# Substitutions in an antibody Fv directed at a PqqD family protein

The surface covered by the starting antibody Fv lay mainly on the helices of a PqqD family protein from Enterobacterales, where a hydrophobic patch was bordered by acidic side chains and a short polar stretch. All structures and effects on binding described here, however reasonable they appear, were computed rather than measured.

Target sequence: MNEKFFFISEDVKWKEVNESIIIDPDYALNSTAAFVFKRITDGLSNLQIADALSMEFDADISVITADLEDLLQDMQEEKIIKEATQRN

Starting Fv: VH: QVQLVQSGAEVKKPGASVKVSCKGSGYAFLFNNMHWVRQAPGQRLEWIGEIEPLSGKTYYNQKFKGRVTLTVDISASTAYMELSSLRSEDTAVYYCARDDQKKPPRYLMAVWGQGTLVTVSS VL: DVVMTQSPLSLPVTPGEPASISCRSSQSLVDRDGNNYLNWYLQKPGQSPQLLIYGASNRASGVPDRFSGSGSGTDFTLKISRVEAEDVGVYYCMQYLEYPFTFGQGTKVEIK

Computed backbone of the complex, before any changes:
């Protein structure tokens, strides 16, 4: 996984409900996907997010990597996040 | 393409346990909840519970609480449902079904496994 | 538990005719934002269930536009504008506002 940075798209509105995140109008993240979203708002890269997931859930980073890439791709396709052209 | 593949049919005696597996592929397994639903012969669908694969967080139908355990092997992208103290009325087809993370919670159980027949007979 | 009641339980149809299936819940399924926590599933003979309608009125991916869902609160309807032979099977409504999630009895649609 090559290091990439993301940011929340400008018009995205969201709120946290318990451990989940609801993104207007009709996108929802369970507690683990919400964890990823919050790290994006904190400015972490995909590699740093994989490390954070590995630490938080005591899971091998090699197990996490492919599924994290799929989640980030899905969020981009739904225009929730955008890939940054450089690290900020 | 088949995203959820379940283990094969089982025949059990009353009082035994059964563990059904559901292997996910082709989607973000860790970030989409997995549900278990059963259907006894001629009966309606019955929701058993759900699990968040990465966190291990579970939600059970109280009808089965104490007898059902949902688990995941994240390294194998496989969910398990174990039902103990089997009775004849537990004879059913057991399904796994996953949510689609791209949609609101209302897009629940979007993709289903093929089902696993569990027969409980003396 | 929220009780889901479907009618009719058996619905014989001629191909090309419309069909309508009712689902009633024992309590309201709409939240303060107007979202209805009701889905429809179709189980064709010998197959696993498939998602047909989500959030009362939205077609799932790949579902033909002859299927439509409507209703809010406690009363919901699934309509098929022109039944085709491939539409035979058992239709279930499901509520997911409260745990445990509960299904209706099913409506068996068959060619007469």
């Amino acid at each position: 996984m090559n290091e990439k940075f993301f940011f929340i798209s400008e018009d995205v509105k969201w709120k946290e409900v318990n451990e989940s995140i609801i993104i207007d109008p009709d996108y929802a993240l369970n507690s683990t996907a919400a964890f990823v979203f919050k790290r994006i708002t904190d400015g972490l890269s995909n590699l740093q997010i994989a490390d954070a997931l590995s630490m938080e859930f005591d899971a091998d980073i090699s197990v996490i990597t492919a599924d994290l890439e799929d989640l980030l791709q899905d969020m981009q396709e739904e225009k929730i996040i955008k890939e940054a052209t450089q690290r900020n | 393409q088949v995203q959820l593949v379940q283990s094969g049919a089982e025949v059990k005696k009353p009082g035994a346990s059964v563990k059904v597996s559901c292997k996910g592929s082709g989607y973000a397994f860790l970030f989409n909840n997995m549900h278990w639903v059963r259907q006894a012969p001629g009966q309606r669908l019955e929701w058993i519970g759900e699990i968040e694969p990465l966190s291990g967080k579970t939600y059970y139908n109280q009808k089965f609480k104490g007898r059902v355990t949902l688990t995941v092997d994240i390294s194998a992208s496989t969910a398990y449902m174990e039902l103990s103290s089997l009775r004849s009325e537990d004879t059913a087809v057991y399904y796994c079904a996953r949510d689609d993370q791209k949609k609101p919670p209302r897009y629940l159980m979007a993709v289903w496994g093929q089902g696993t027949l569990v027969t409980v007979s003396s | 538990d929220v009780v889901m009641t479907q009618s009719p339980l058996s619905l014989p149809v001629t191909p090309g005719e419309p069909a309508s299936i009712s689902c009633r819940s024992s309590q309201s399924l709409v939240d303060r934002d107007g979202n209805n926590y009701l889905n429809w599933y179709l189980q064709k003979p010998g197959q696993s269930p498939q998602l047909l309608i989500y959030g009362a009125s939205n077609r799932a991916s790949g579902v033909p536009d002859r299927f439509s869902g409507s209703g809010s609160g406690t009363d919901f309807t699934l309509k098929i504008s022109r039944v085709e032979a491939e539409d035979v099977g058992v239709y279930y409504c499901m509520q997911y506002l409260e745990y445990p999630f509960t299904f209706g009895q099913g409506t068996k649609v068959e060619i007469k």

Residues were numbered sequentially along each chain, not by an antibody convention. In the starting model, VH Phe31 of CDR-H1 sat among target Thr32, Ala33, Val36, Leu53, Asp67, Leu68 and Leu71, and VH Leu30 lay against target Val63, Ile64 and Asp67. From CDR-H2, VH Glu52 hydrogen-bonded to target Ser31. Each mutant was built on and compared with the baseline, meaning the best design up to that point.

1. Arginine in place of VH Leu30, with aspartate in place of VH Glu52, was predicted to weaken binding greatly. The mutant could not be placed reliably on the target, so its contacts were unknown. Arginine may have suited the nonpolar target Val63 and Ile64 poorly, and the shorter acid may have fitted less well beside target Asn30 and Ser31. The starting design remained the baseline.

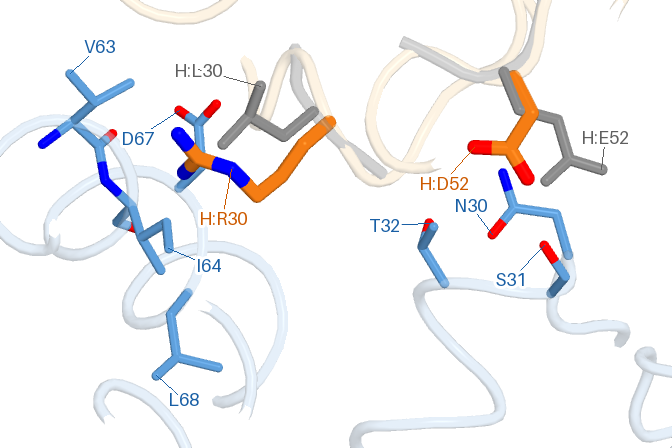
VH Leu30 to arginine and Glu52 to aspartate, overlaid on the earlier pose near target Ser31, Val63 and Ile64, with old side chains gray, new ones orange and target residues blue. Only one of the repeated predictions is pictured each time, with dashes for its possible hydrogen bonds; the text counts only contacts that most of the models share.

2. Histidine in place of VH Tyr27 and arginine in place of VH Ala28 were predicted to strengthen binding. The tyrosine had only grazed the target, whereas histidine lay against target Ala66 and hydrogen-bonded to Asp70. Arginine exchanged alanine's contact with target Asp67 for contact with Asp70 and a salt bridge to Asp74. Both CDR-H1 residues plausibly complemented this acidic helix, and both entered the baseline.

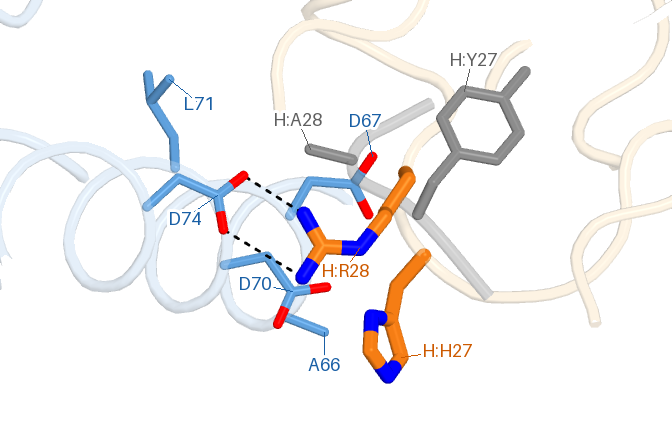
VH Tyr27 to histidine and Ala28 to arginine, beside target Ala66, Asp70 and Asp74.

3. In CDR-H3, valine in place of VH Lys103 and arginine in place of VH Pro105 were predicted to stabilize the complex. The lysine had made no lasting contact, but valine settled against target Tyr27, Asp74, Met75 and Ile80. Where proline had simply rested on target Asp26, arginine formed salt bridges to Asp26 and Glu78 and a hydrogen bond to target Tyr27. VH Pro104 also gained a backbone hydrogen bond with target Ala28. Nonpolar burial and charge pairing could each have contributed, and the pair was carried forward.

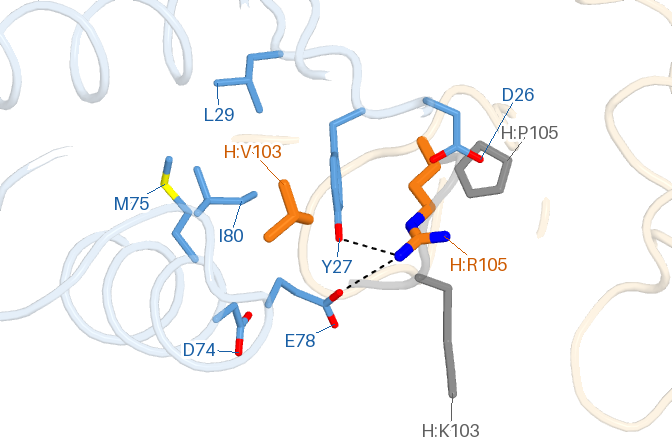
VH Lys103 to valine and Pro105 to arginine near target Asp26, Tyr27, Met75 and Glu78, with the old binder overlaid on the new pose.

4. Serine in place of both VH Arg28 and VH Asn33 was predicted to boost binding. VH Ser28 gave up the salt bridge to target Asp74 and scarcely reached the helix, while VH Ser33 preserved a hydrogen bond to target Asn30. Nearby, VH Glu52 gained hydrogen bonds to target Thr32. The smaller residues may have let the loops seat better, although neither could be credited alone. This mutant became the baseline.

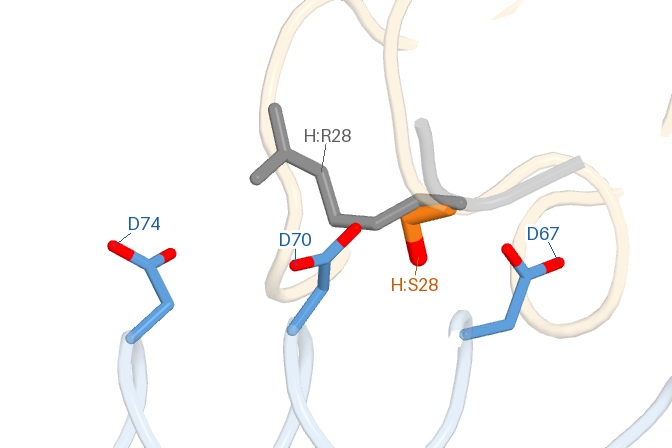
VH Arg28 to serine, beside target Asp67, Asp70 and Asp74.

5. The mutant with isoleucine in place of VH Pro104 and aspartate in place of VH Arg105 was expected to be a weaker binder. Isoleucine took over target Tyr27 and Met75 from VH Val103, and the backbone bond to target Ala28 passed from VH position 104 to 105, suggesting that the loop had slipped. The salt bridges to target Asp26 and Glu78 disappeared. Neither substitution was kept.

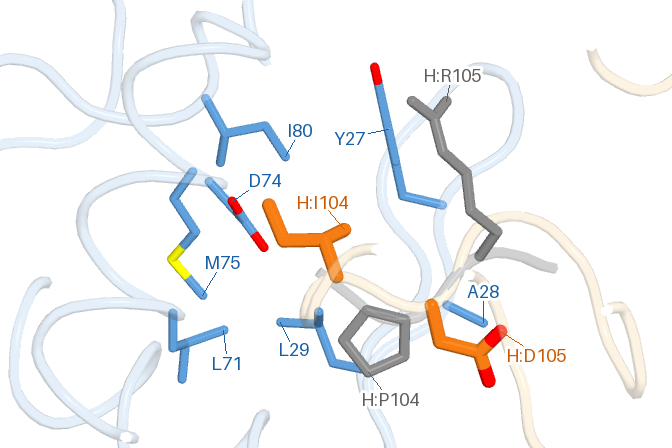
VH Pro104 to isoleucine and Arg105 to aspartate, near target Tyr27, Ala28 and Met75.

6. Isoleucine in place of VH Phe29, with phenylalanine in place of VH Ser55, was predicted to diminish binding sharply. VH position 29 kept its backbone bond to target Asp67. The new CDR-H2 ring reached beyond serine's partner, target Phe57, to Ser31, Thr32 and Phe35, while VH Ile74 lost target Val63 and VH Val103 lost target Leu71. These changes did not clearly explain so large a loss, and the baseline stood.

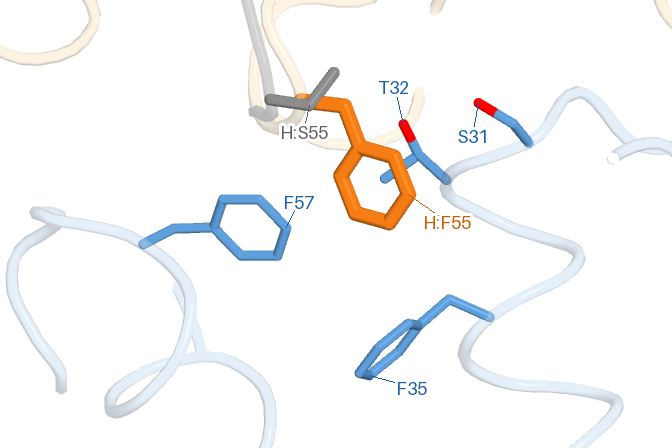
VH Ser55 to phenylalanine, against target Ser31, Thr32, Phe35 and Phe57.

7. Isoleucine in place of VH Pro104, now with glutamate in place of VH Arg105, was predicted to destabilize the complex severely. Isoleucine contacted target Tyr27 instead of proline's partners Ala28, Leu29 and Ala33. Glutamate rested on target Ala28 and replaced none of arginine's salt bridges, probably because an acid was unsuited to target Asp26 and Glu78. The mutant was discarded.

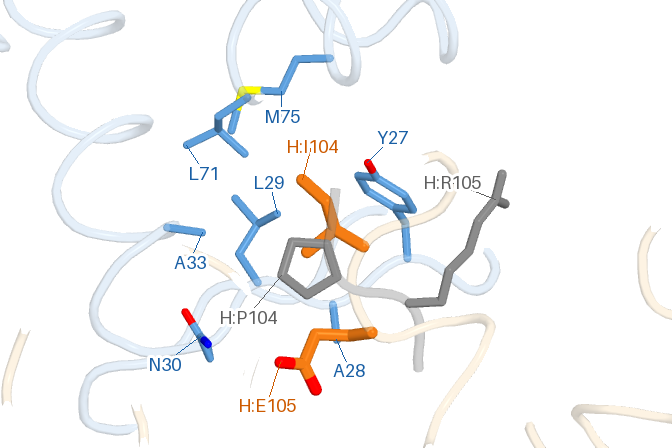
VH Pro104 to isoleucine and Arg105 to glutamate, near target Tyr27, Ala28 and Leu29.

8. Histidine in place of VH Ser28 and glutamate in place of VH Arg105 were predicted to be harmful. Histidine reached farther than serine, touching target Asp70 and Leu71 and hydrogen-bonding to Asp74, but glutamate only brushed target Ala28. VH Arg106 picked up a salt bridge to target Asp26, apparently too little to offset the lost interactions of VH Arg105. The baseline was unchanged.

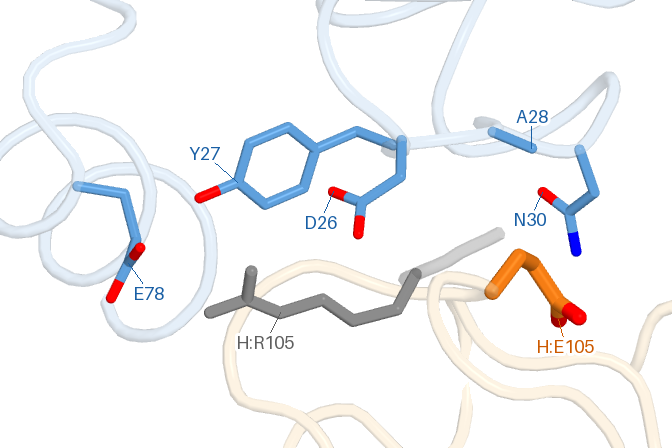
VH Arg105 to glutamate, near target Asp26, Tyr27, Ala28 and Glu78.

9. With histidine in place of VH Leu30 and valine in place of VH Arg106, the Fv was expected to be a much weaker binder. Histidine added a hydrogen bond to target Asp67 but lost leucine's contact with Ile64. Arginine had run along target Asp26 to Ala28, bonding to the backbone of Pro25 and Asp26, whereas valine touched only target Asn30. Both loops probably lost anchorage, and neither substitution was retained.

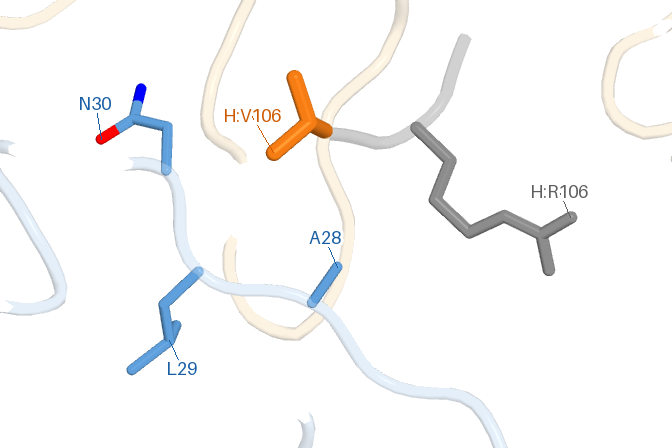
VH Arg106 to valine near target Ala28, Leu29 and Asn30, with the old binder overlaid on the new pose.

10. Asparagine in place of VH Arg105 and glutamine in place of VL Asn35 were predicted to weaken binding greatly. The glutamine gave a previously unengaged CDR-L1 position a hydrogen bond to the backbone of target Pro25. However, the short, neutral VH Asn105 only skimmed target Asp26 to Ala28 and formed no salt bridges, suggesting that polarity could not stand in for arginine's reach and charge. The baseline held.

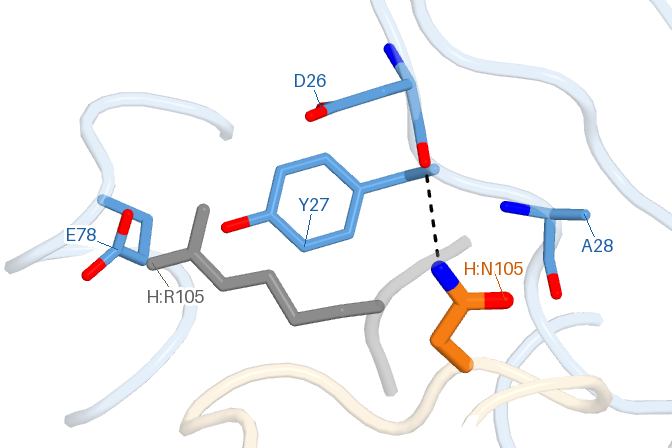
VH Arg105 to asparagine, beside target Asp26, Tyr27, Ala28 and Glu78.

11. Arginine in place of VH Ser28, combined with glutamine in place of VH Glu52, was predicted to diminish binding. Arginine formed salt bridges to target Asp70 and Asp74, which serine could not. Glutamine kept a hydrogen bond to target Ser31 but lost those to its backbone and to Thr32. That network may have mattered more than the added charge pairs, and the mutant was set aside.

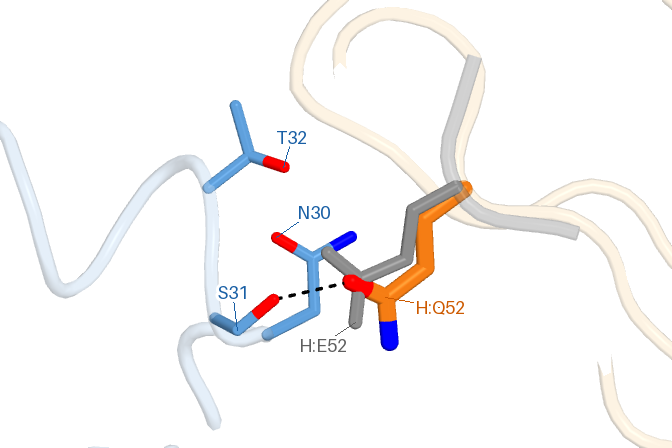
VH Glu52 to glutamine, beside target Asn30, Ser31 and Thr32.

12. Phenylalanine in place of VH Val103 and glutamate in place of VH Arg105 were predicted to be very harmful. Valine had fitted against target Tyr27, Leu71, Asp74 and Met75, yet the ring found no stable contact, perhaps because it was too bulky. Glutamate again forfeited the salt bridges to target Asp26 and Glu78. Neither was adopted.

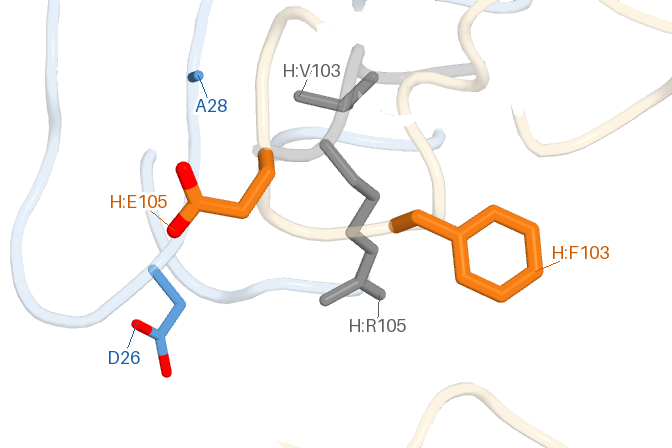
VH Val103 to phenylalanine and Arg105 to glutamate near target Asp26 and Ala28, with the old binder overlaid on the new pose.

13. Tyrosine in place of VH Phe29, with aspartate in place of VH Glu52, was predicted to destabilize the complex markedly. Tyrosine preserved the backbone bond to target Asp67. Aspartate retained the negative charge but bonded only to the side chain of target Ser31, losing Thr32, which suggested that glutamate's length also mattered. The baseline was retained.

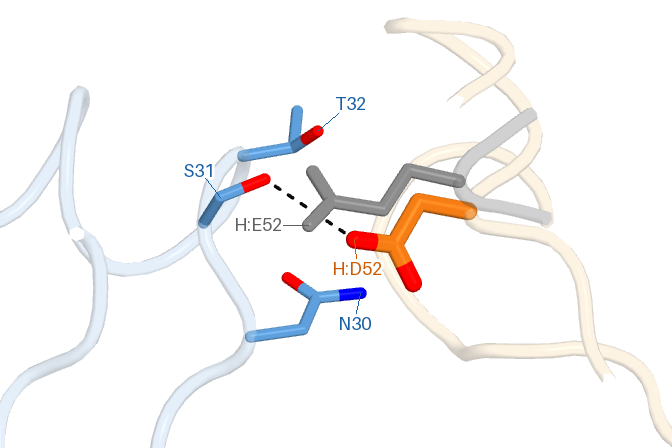
VH Glu52 to aspartate, near target Asn30, Ser31 and Thr32.

14. A mutant carrying tyrosine in place of VH His27 and asparagine in place of VH Phe31 was expected to be a far weaker binder. Histidine had been marginal to the interface, and tyrosine made no persistent contact. Asparagine left target Val36, Leu53, Leu68 and Leu71 and bonded to the backbone of target Ala28 and Asn30. The Fv shifted, with VH Leu30 moving onto target Leu53 and Leu68, consistent with the loss of a hydrophobic anchor. The mutant was dropped.

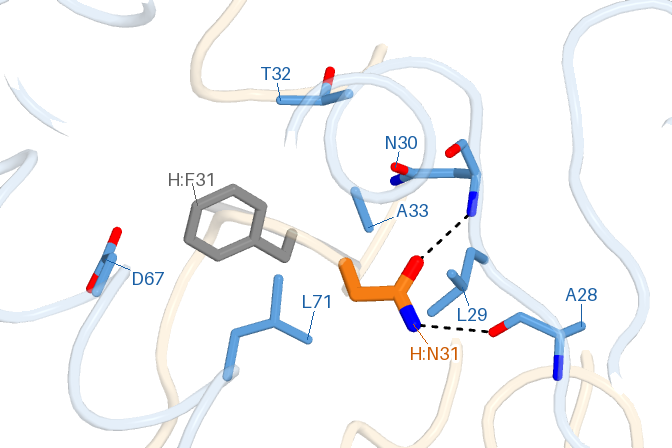
VH Phe31 to asparagine, among target Ala28, Leu29, Asn30, Ala33 and Leu71.

15. Asparagine in place of VH Glu52 and phenylalanine in place of VH Arg105 were predicted to weaken binding severely. Of glutamate's network, asparagine kept only a hydrogen bond to target Thr32. Phenylalanine lay against target Asp26 without arginine's salt bridges or its bond to target Tyr27. Polar losses at either site could have been responsible, and the baseline stayed as it was.

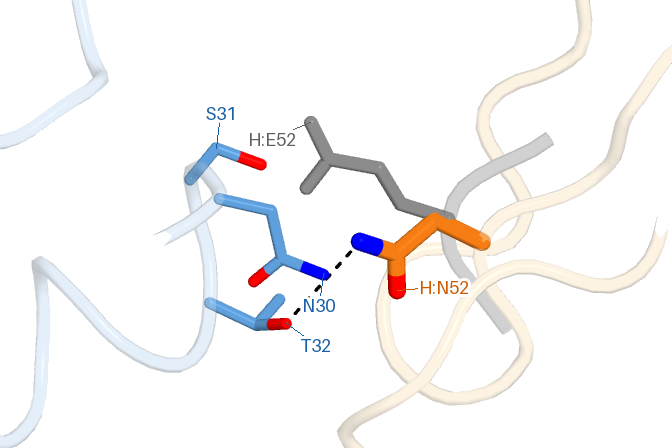
VH Glu52 to asparagine, beside target Asn30, Ser31 and Thr32.

16. In CDR-H2, serine in place of VH Glu52 and arginine in place of VH Ser55 were predicted to diminish binding greatly. No dependable model of the complex emerged, so contacts could not explain the result. Serine may have been too short to span target Ser31 and Thr32, and arginine too large beside target Phe57. Both were rejected.

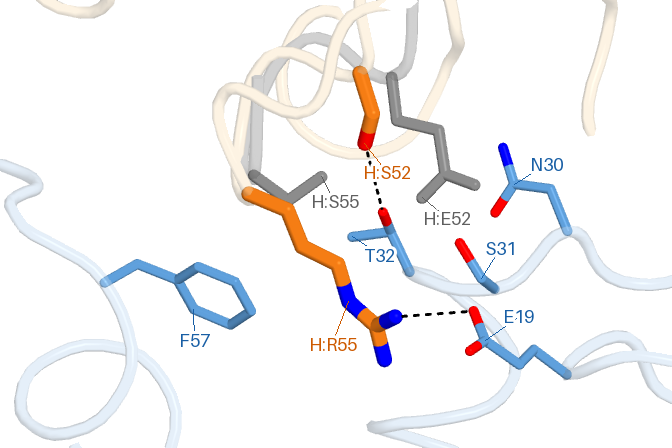
VH Glu52 to serine and Ser55 to arginine, with target Glu19, Ser31, Thr32 and Phe57.

17. Valine in place of VH Glu52 and alanine in place of VL Tyr54 were predicted to be highly harmful. Valine touched target Thr32, but its side chain could not hydrogen-bond. The framework tyrosine had leaned on and hydrogen-bonded to target Asp26, whereas alanine made no lasting contact. Each substitution probably deprived the target of a polar partner, and the baseline was kept.

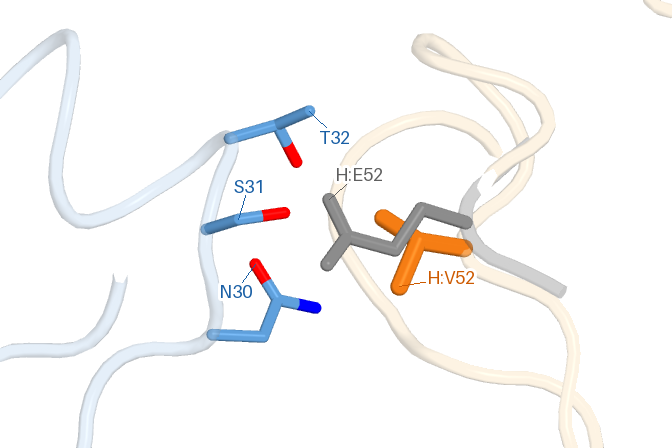
VH Glu52 to valine, near target Asn30, Ser31 and Thr32.

The best design overall was mutant 4, which differed from the start by VH His27, Ser28, Ser33, Val103 and Arg105. It was expected to be a much stronger binder than the starting Fv, and its interface was modelled with confidence.

Final Fv: VH: QVQLVQSGAEVKKPGASVKVSCKGSGHSFLFNSMHWVRQAPGQRLEWIGEIEPLSGKTYYNQKFKGRVTLTVDISASTAYMELSSLRSEDTAVYYCARDDQKVPRRYLMAVWGQGTLVTVSS VL: DVVMTQSPLSLPVTPGEPASISCRSSQSLVDRDGNNYLNWYLQKPGQSPQLLIYGASNRASGVPDRFSGSGSGTDFTLKISRVEAEDVGVYYCMQYLEYPFTFGQGTKVEIK

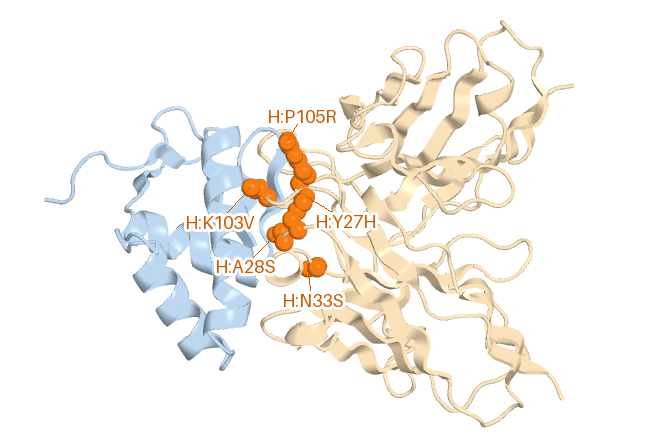
The whole final complex, with the target pale blue, the binder pale orange and the side chains that differ from the start as orange spheres.

Because substitutions came in pairs, the needs of individual positions were inferred. On the target's hydrophobic patch, the predictions favored an aromatic anchor at VH Phe31, with the aliphatic VH Leu30 covering target Val63 and Ile64. At VH position 52 they favored glutamate, whose length and charge suited the backbone amides and hydroxyls of target Ser31 and Thr32 at the start of a helix. In CDR-H3 they favored a compact nonpolar VH Val103 against target Tyr27 and Met75, VH Pro104 and Arg106 bonded along the target's strand, and a long, positive VH Arg105 bridging target Asp26 and Glu78.

Small serines sufficed at VH positions 28, 33 and 55, and extra contacts from VH positions 28 and 55 did not ensure better predicted binding. The changes to avoid, on these predictions, were polar residues at VH positions 30 and 31, bulky ones at VH positions 55 and 103, replacement of VH Glu52, and an acidic or neutral side chain at VH position 105.